# Reshaping a minibinder against a DUF2845 protein

The target is a DUF2845 domain-containing protein from Mucilaginibacter. Its site is a patch of β-strands flanked by loops, mixing hydrophobic and aromatic side chains with lysines.

Target sequence: MKKYFFSTLMLLLVMASVASAQTKIDKYCQVLVGNNNYTLYLKKSSAKISFGDRKELFAPKDTTIFQQLKKVNSLTTETDVLNYMSQLGWSVVNIHAITNKWEVIYFKKEFDRSEFAQ

Starting binder, 89 residues: MKVVEEILKEYEKMNENTNVEEAKKLFRLFEEAEKQIDSKKQAKLYKYANYALDYIEKNIVTHDFNGDPIDVDGIKILTKLFLKEAAKQ

The binder initially lays helix 3 across the site, with helix 4 against the target loop bearing Y41 and L42. Each design is compared with the parent sequence, meaning the best one so far. All structures and binding effects here come from computation, not measurement.

## Design 1: Y48F, D54N

Carrying Y48F and D54N, the binder is predicted to attach far less firmly. No reliable pose emerges. In the parent, binder Y48 makes no lasting contact, while D54 forms a salt bridge with target K101. Losing that charge is the likelier cause, though neither replacement is tested alone.

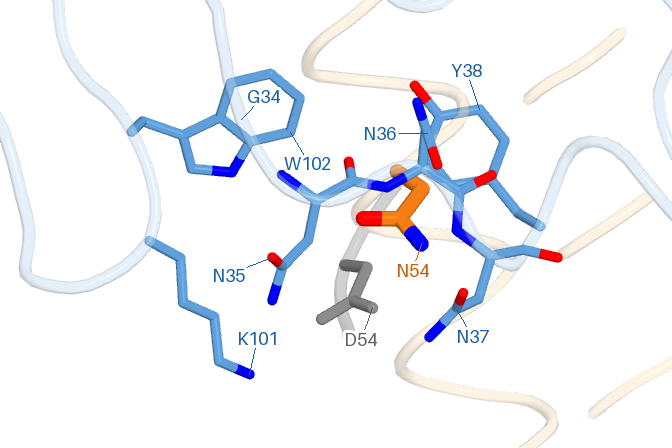
D54N laid onto the parent's pose, with the old side chain gray, the new one orange, and target residues including N35, Y38 and K101 blue. These views use one predicted model apiece and draw its polar contacts as dashes; the description keeps to bonds found in a majority of the models.

## Design 2: D54E, Y55I

With D54E and Y55I in place, the binder is expected to underperform the parent sequence. Its placement is uncertain. Glutamate keeps the charge but reaches farther, and isoleucine lacks the ring that lay against target Y38, L42 and K44; either could spoil the fit.

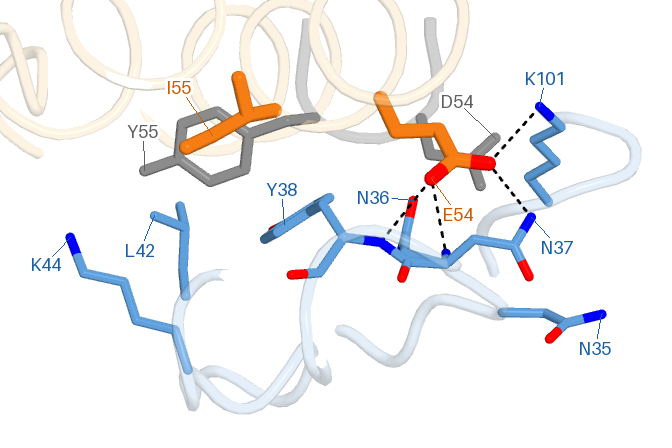
D54E and Y55I with target Y38, L42, K44 and K101.

## Design 3: N66D, D68E

The N66D, D68E variant is predicted to bind more strongly and becomes the parent sequence. Binder position 66 trades a hydrogen bond to target Q30 for a salt bridge with target K48. In the following loop, D68 only grazed that lysine, whereas the longer E68 pairs with it too. Flanking the positive charge with carboxylates plausibly explains the gain.

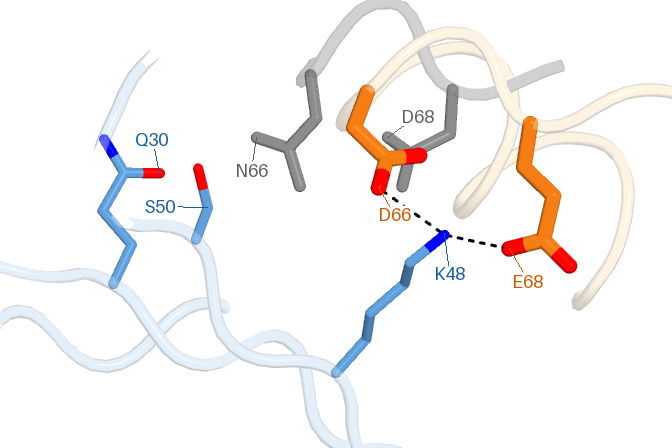
N66D and D68E with target Q30, K48 and S50.

## Design 4: D54E, K58D, F65L, E68H

Carrying D54E, K58D, F65L and E68H, the binder is modelled as attaching much more loosely. It finds no dependable pose. The replacements affect salt-bridge partners of target K101 and K48, and shorten side chains that rested on target W102 and the strands, so blame cannot be assigned.

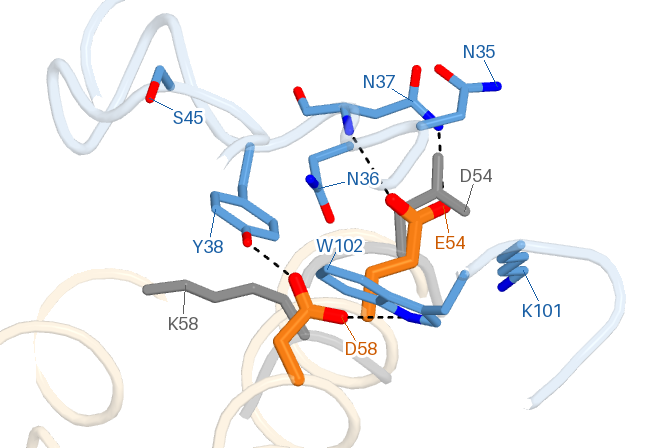
D54E and K58D with target Y38, K101 and W102.

## Design 5: K58W, T62F

With K58W and T62F, predicted binding falls far below that of the parent sequence. Binder K58 lay against target Y38 and W102, and T62 against target L32. Large rings a helical turn apart may crowd this surface, but without a trustworthy pose that remains a guess.

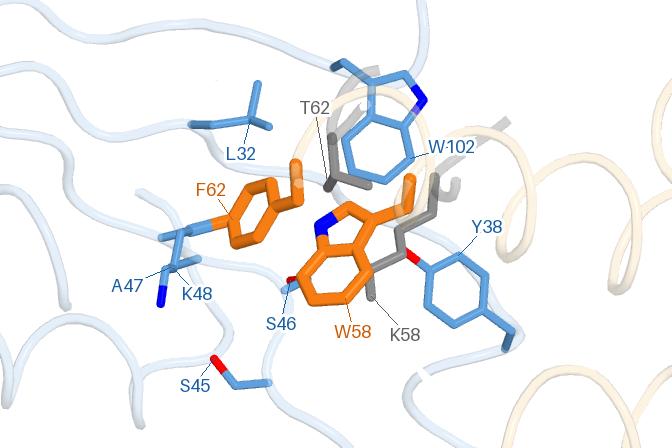
K58W and T62F with target L32, Y38 and W102.

## Design 6: L8K, T62V

The L8K, T62V variant is expected to bind less strongly. Valine only brushes target L32 and K48, where threonine sat against L32. Binder position 8, in helix 1, stays off the interface, although lysine there could unsettle the fold.

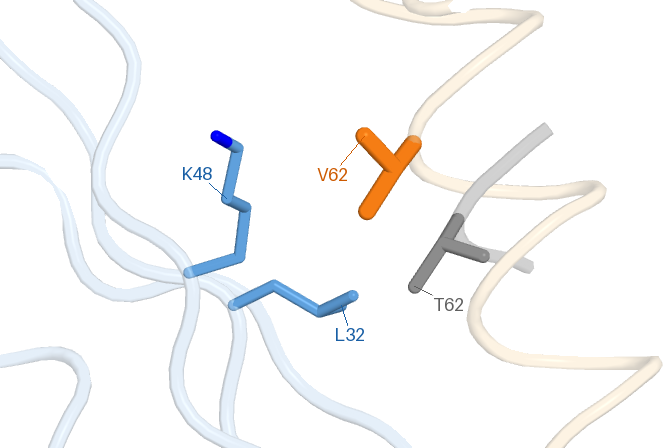
T62V with target L32 and K48.

## Design 7: K58L, V61F

Carrying K58L and V61F, the binder is predicted to hold far less firmly. Both original side chains touched target W102, and binder V61 also met target L32. Phenylalanine may be too large for that space, though there is no reliable pose to check.

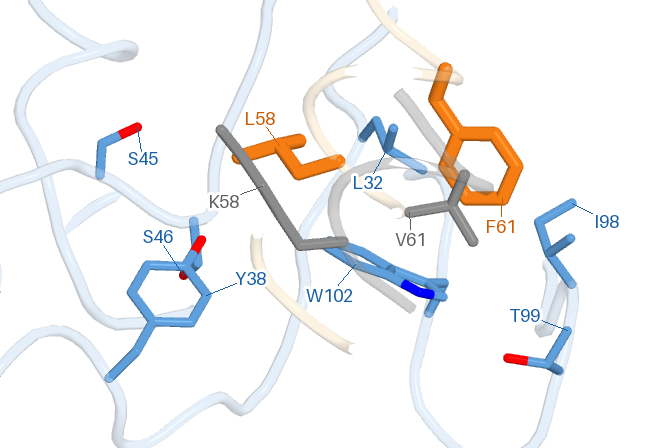
K58L and V61F with target L32, Y38 and W102.

## Design 8: N50M, K58Y

With N50M and K58Y in place, the binder is computed to outperform the parent sequence by a wide margin, and both are kept. Binder Y58 retains target W102 and exchanges Y38 for L40, K43 and S45, while binder Y55 also moves onto target L40 and K43. Binder M50 merely skims target K101. The tyrosine, spanning strand and loop, therefore looks the likelier contributor, though it is not isolated.

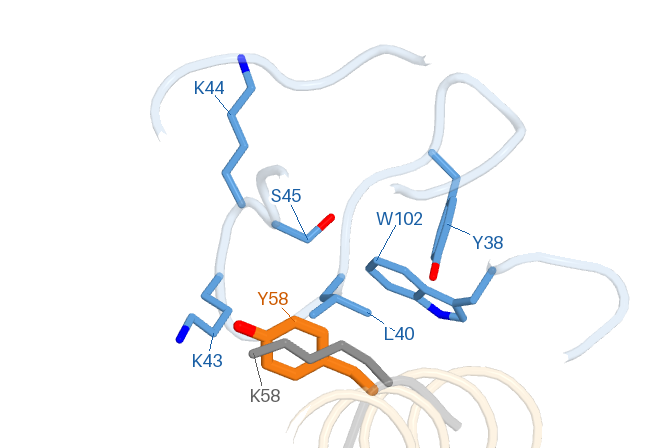
K58Y with target Y38, L40, K43, S45 and W102.

## Design 9: Y55W, E57L, Y58I, T62Q

The Y55W, E57L, Y58I, T62Q variant is predicted to bind far less strongly. It cannot be placed with confidence. Leucine cannot reproduce E57's side-chain hydrogen bonding to target T99, and isoleucine removes the newly acquired ring beside target W102. Both may matter, as may the other replacements.

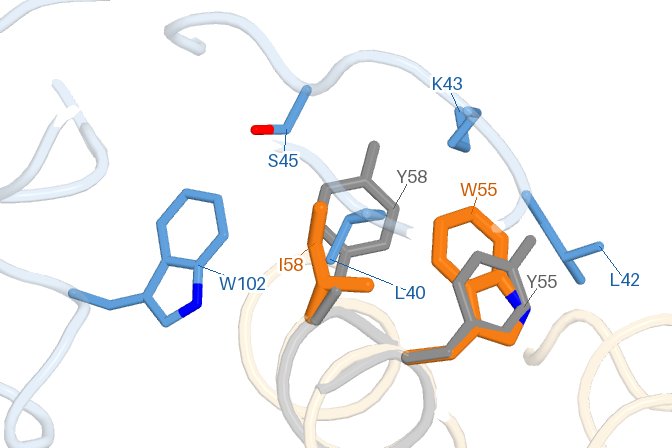
Y55W and Y58I laid onto the parent's pose, with target L40, L42, K43 and W102.

## Design 10: M50E, L78F

Carrying M50E and L78F, the binder is expected to attach less firmly. In helix 4, L78 nestled against target Y41 and L42; phenylalanine, despite its size, makes no stable contact, and neither does E50. Binder Y55 and Y58 also lose target L40, suggesting a looser hold on that loop.

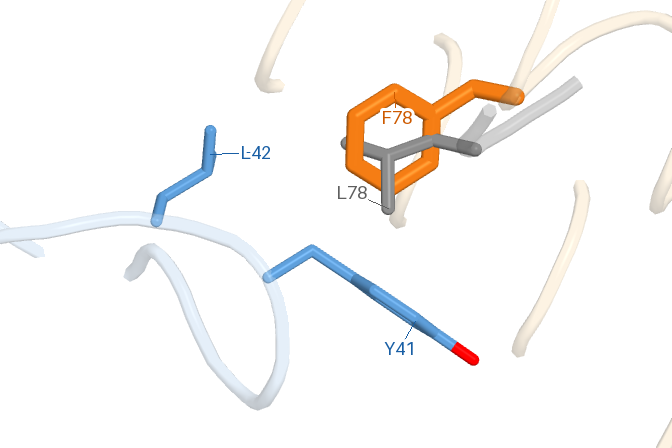
L78F with target Y41 and L42.

## Design 11: Y51M, F65L

With Y51M and F65L, the modelled binder greatly underperforms the parent sequence. The pose shifts, although binder M51 still reaches target Y41. Binder F65 covered a broad strand surface including target Q30, L32, I49 and V104, which leucine scarcely reaches. The missing ring is probably the larger loss.

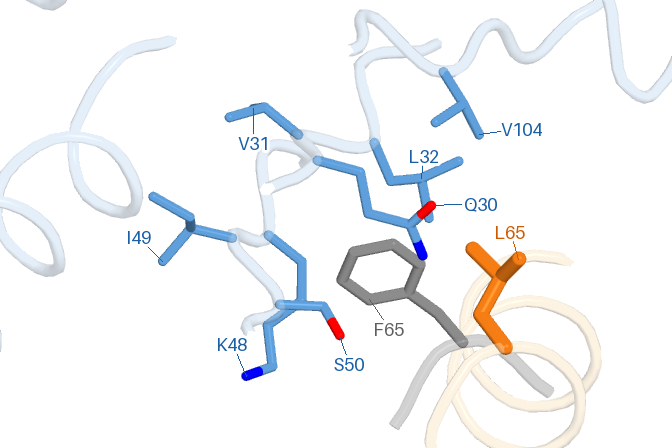
F65L with target Q30, L32, I49 and V104.

## Design 12: M50R, V61T, F65W, D66N

The M50R, V61T, F65W, D66N variant is computed to bind much more weakly. No convincing pose results. Asparagine forfeits a salt bridge to target K48, threonine brings polarity beside target L32 and I98, tryptophan may overfill the phenylalanine's site, and arginine may repel target K101. Any could contribute.

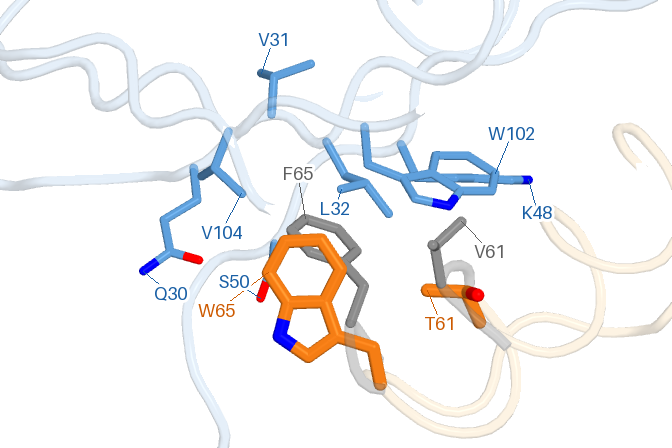
F65W and V61T with target Q30, L32, W102 and V104.

## Design 13: E57G, V61A

Carrying E57G and V61A, the binder is predicted to attach far less firmly. The pose moves, yet alanine still meets target L32, I98 and W102. Glycine loses the hydrogen bond to target T99 and most of the packing there, and tends to destabilize helices, making it the stronger suspect.

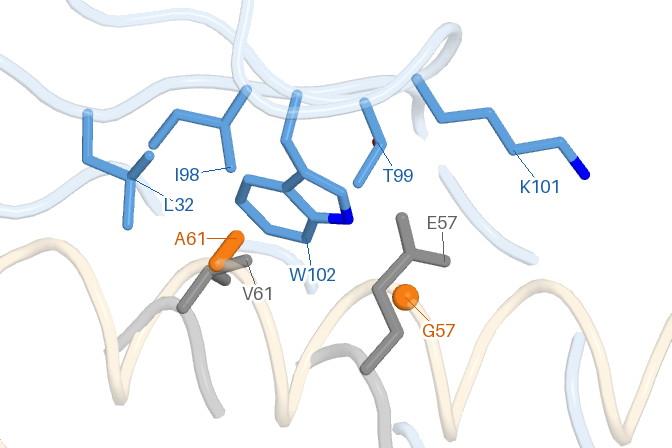
V61A and E57G with target L32, I98, T99 and W102.

## Design 14: Y55E, V61A, T62V, D64L

With Y55E, V61A, T62V and D64L in place, the binder is expected to outperform the parent sequence, and all are carried forward. Binder L64 gains a hydrophobic contact with target I98, where aspartate had none. Binder E55 keeps only target L42, A61 keeps target W102, and V62 moves from target K48 to L32. Binder D54 and E57 gain hydrogen bonds to the target backbone at T39 and N100, respectively.

V61A and T62V both appeared in poorer designs, so their effects may depend on their neighbours or be outweighed by them.

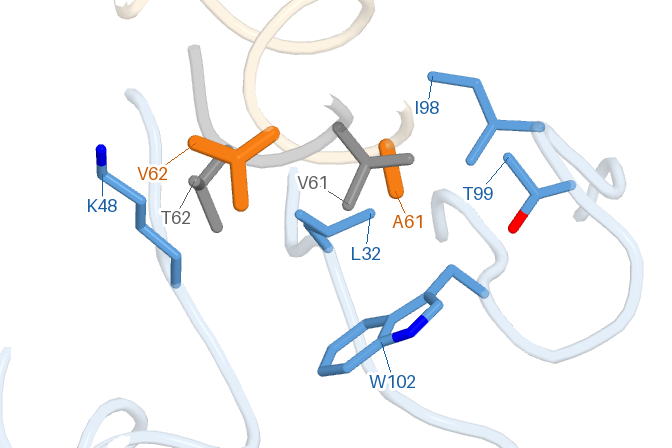
V61A and T62V with target L32, K48, I98 and W102.

## Design 15: Y58F, L64V

The Y58F, L64V variant is predicted to bind less strongly. Phenylalanine keeps target W102 and adds L40 and K43, and valine still touches target I98, so the local contacts do not explain the decline. Elsewhere, binder D54 loses its hydrogen bond to target T39, which may contribute.

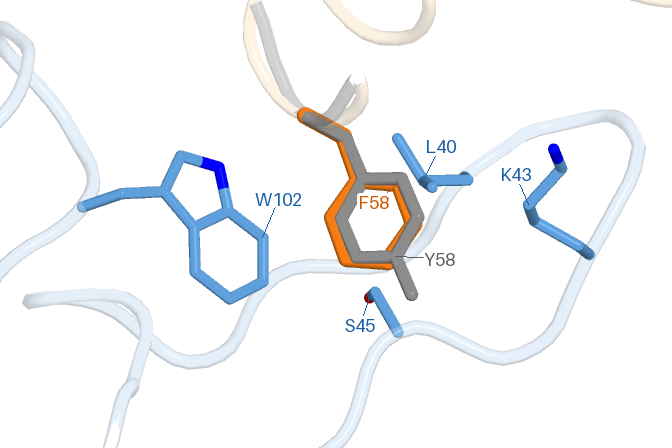
Y58F with target L40, K43, S45 and W102.

## Design 16: Y51K, K84E

Carrying Y51K and K84E, the binder is modelled as attaching about equally firmly, and the parent sequence stays. Binder position 51 gives up target T39 and Y41, while position 84 remains off the interface. That packing seems dispensable. Binder D54 again loses its bond to target T39, so that bond alone is unlikely to explain the previous result.

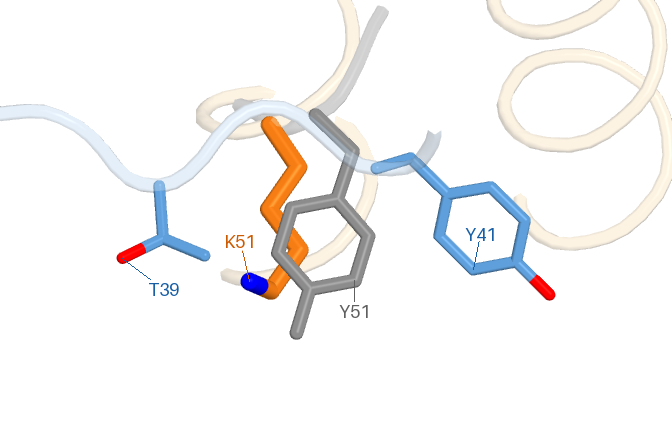
Y51K with target T39 and Y41.

## Design 17: A61K, V62I, L64N, E68N

With A61K, V62I, L64N and E68N, computed binding drops far below that of the parent sequence. The pose is unresolved. Plausible costs include a long charged side chain against target W102, a polar one beside target I98, and a lost salt bridge to target K48.

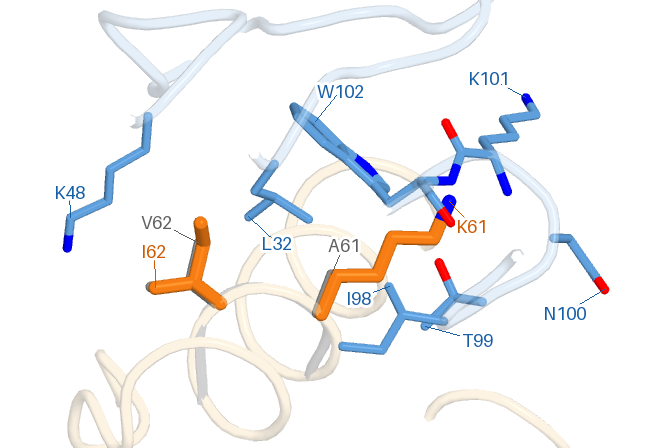
A61K and V62I laid onto the parent's pose, with target L32, K48, I98 and W102.

## Design 18: E12D, N19T

The E12D, N19T variant is expected to bind about as strongly, and the parent sequence is retained. These binder positions, in helix 1 and a loop, have no persistent target contact before or after.

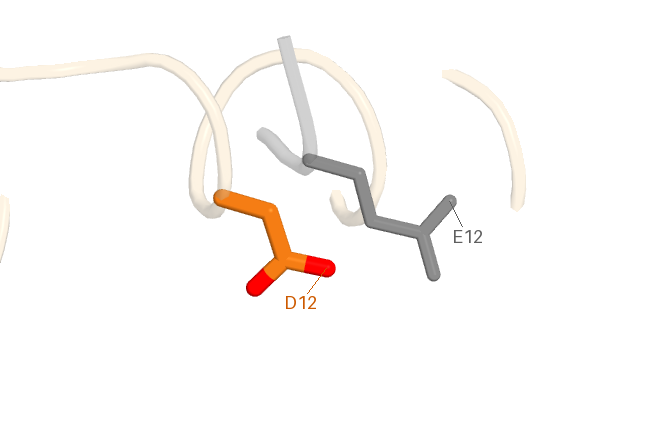
E12D, with no target residue near enough to draw.

## What this target wants

Design 14 is the best overall, with a confidently modelled interface and far better predicted binding than the start. It carries N50M, Y55E, K58Y, V61A, T62V, D64L, N66D and D68E.

Final sequence: MKVVEEILKEYEKMNENTNVEEAKKLFRLFEEAEKQIDSKKQAKLYKYAMYALDEIEYNIAVHLFDGEPIDVDGIKILTKLFLKEAAKQ

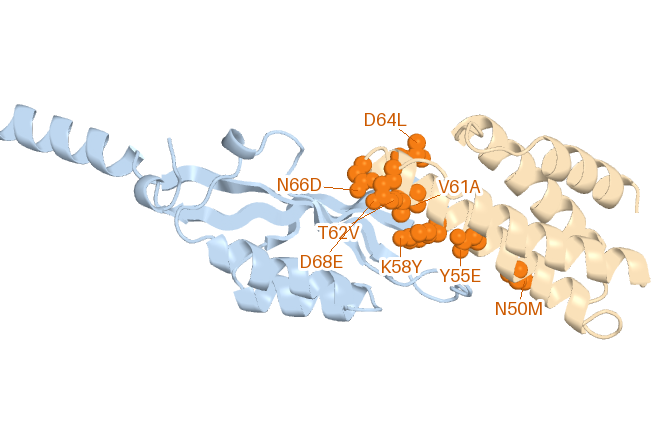
The final complex, with the target pale blue, the binder pale orange, and side chains that differ from the start as orange spheres.

Because replacements always came in groups, preferences at single positions are inferences. The predictions favor a helix 3 with a hydrophobic centre: phenylalanine at 65 across the strands, tyrosine at 58 and a small nonpolar residue at 61 against target W102, and leucine at 64 on target I98. Around it they favor acidic side chains, with D54 facing target K101, E57 hydrogen-bonding around target T99, and D66 and E68 sharing target K48. Leucine at 78 in helix 4 suits target Y41 and L42, while binder positions 51 and 55 can do without their rings in some settings.

The predictions disfavor combinations that neutralize those acids, resize binder F65, replace Y58, or put bulky side chains at 61, 62 or 78.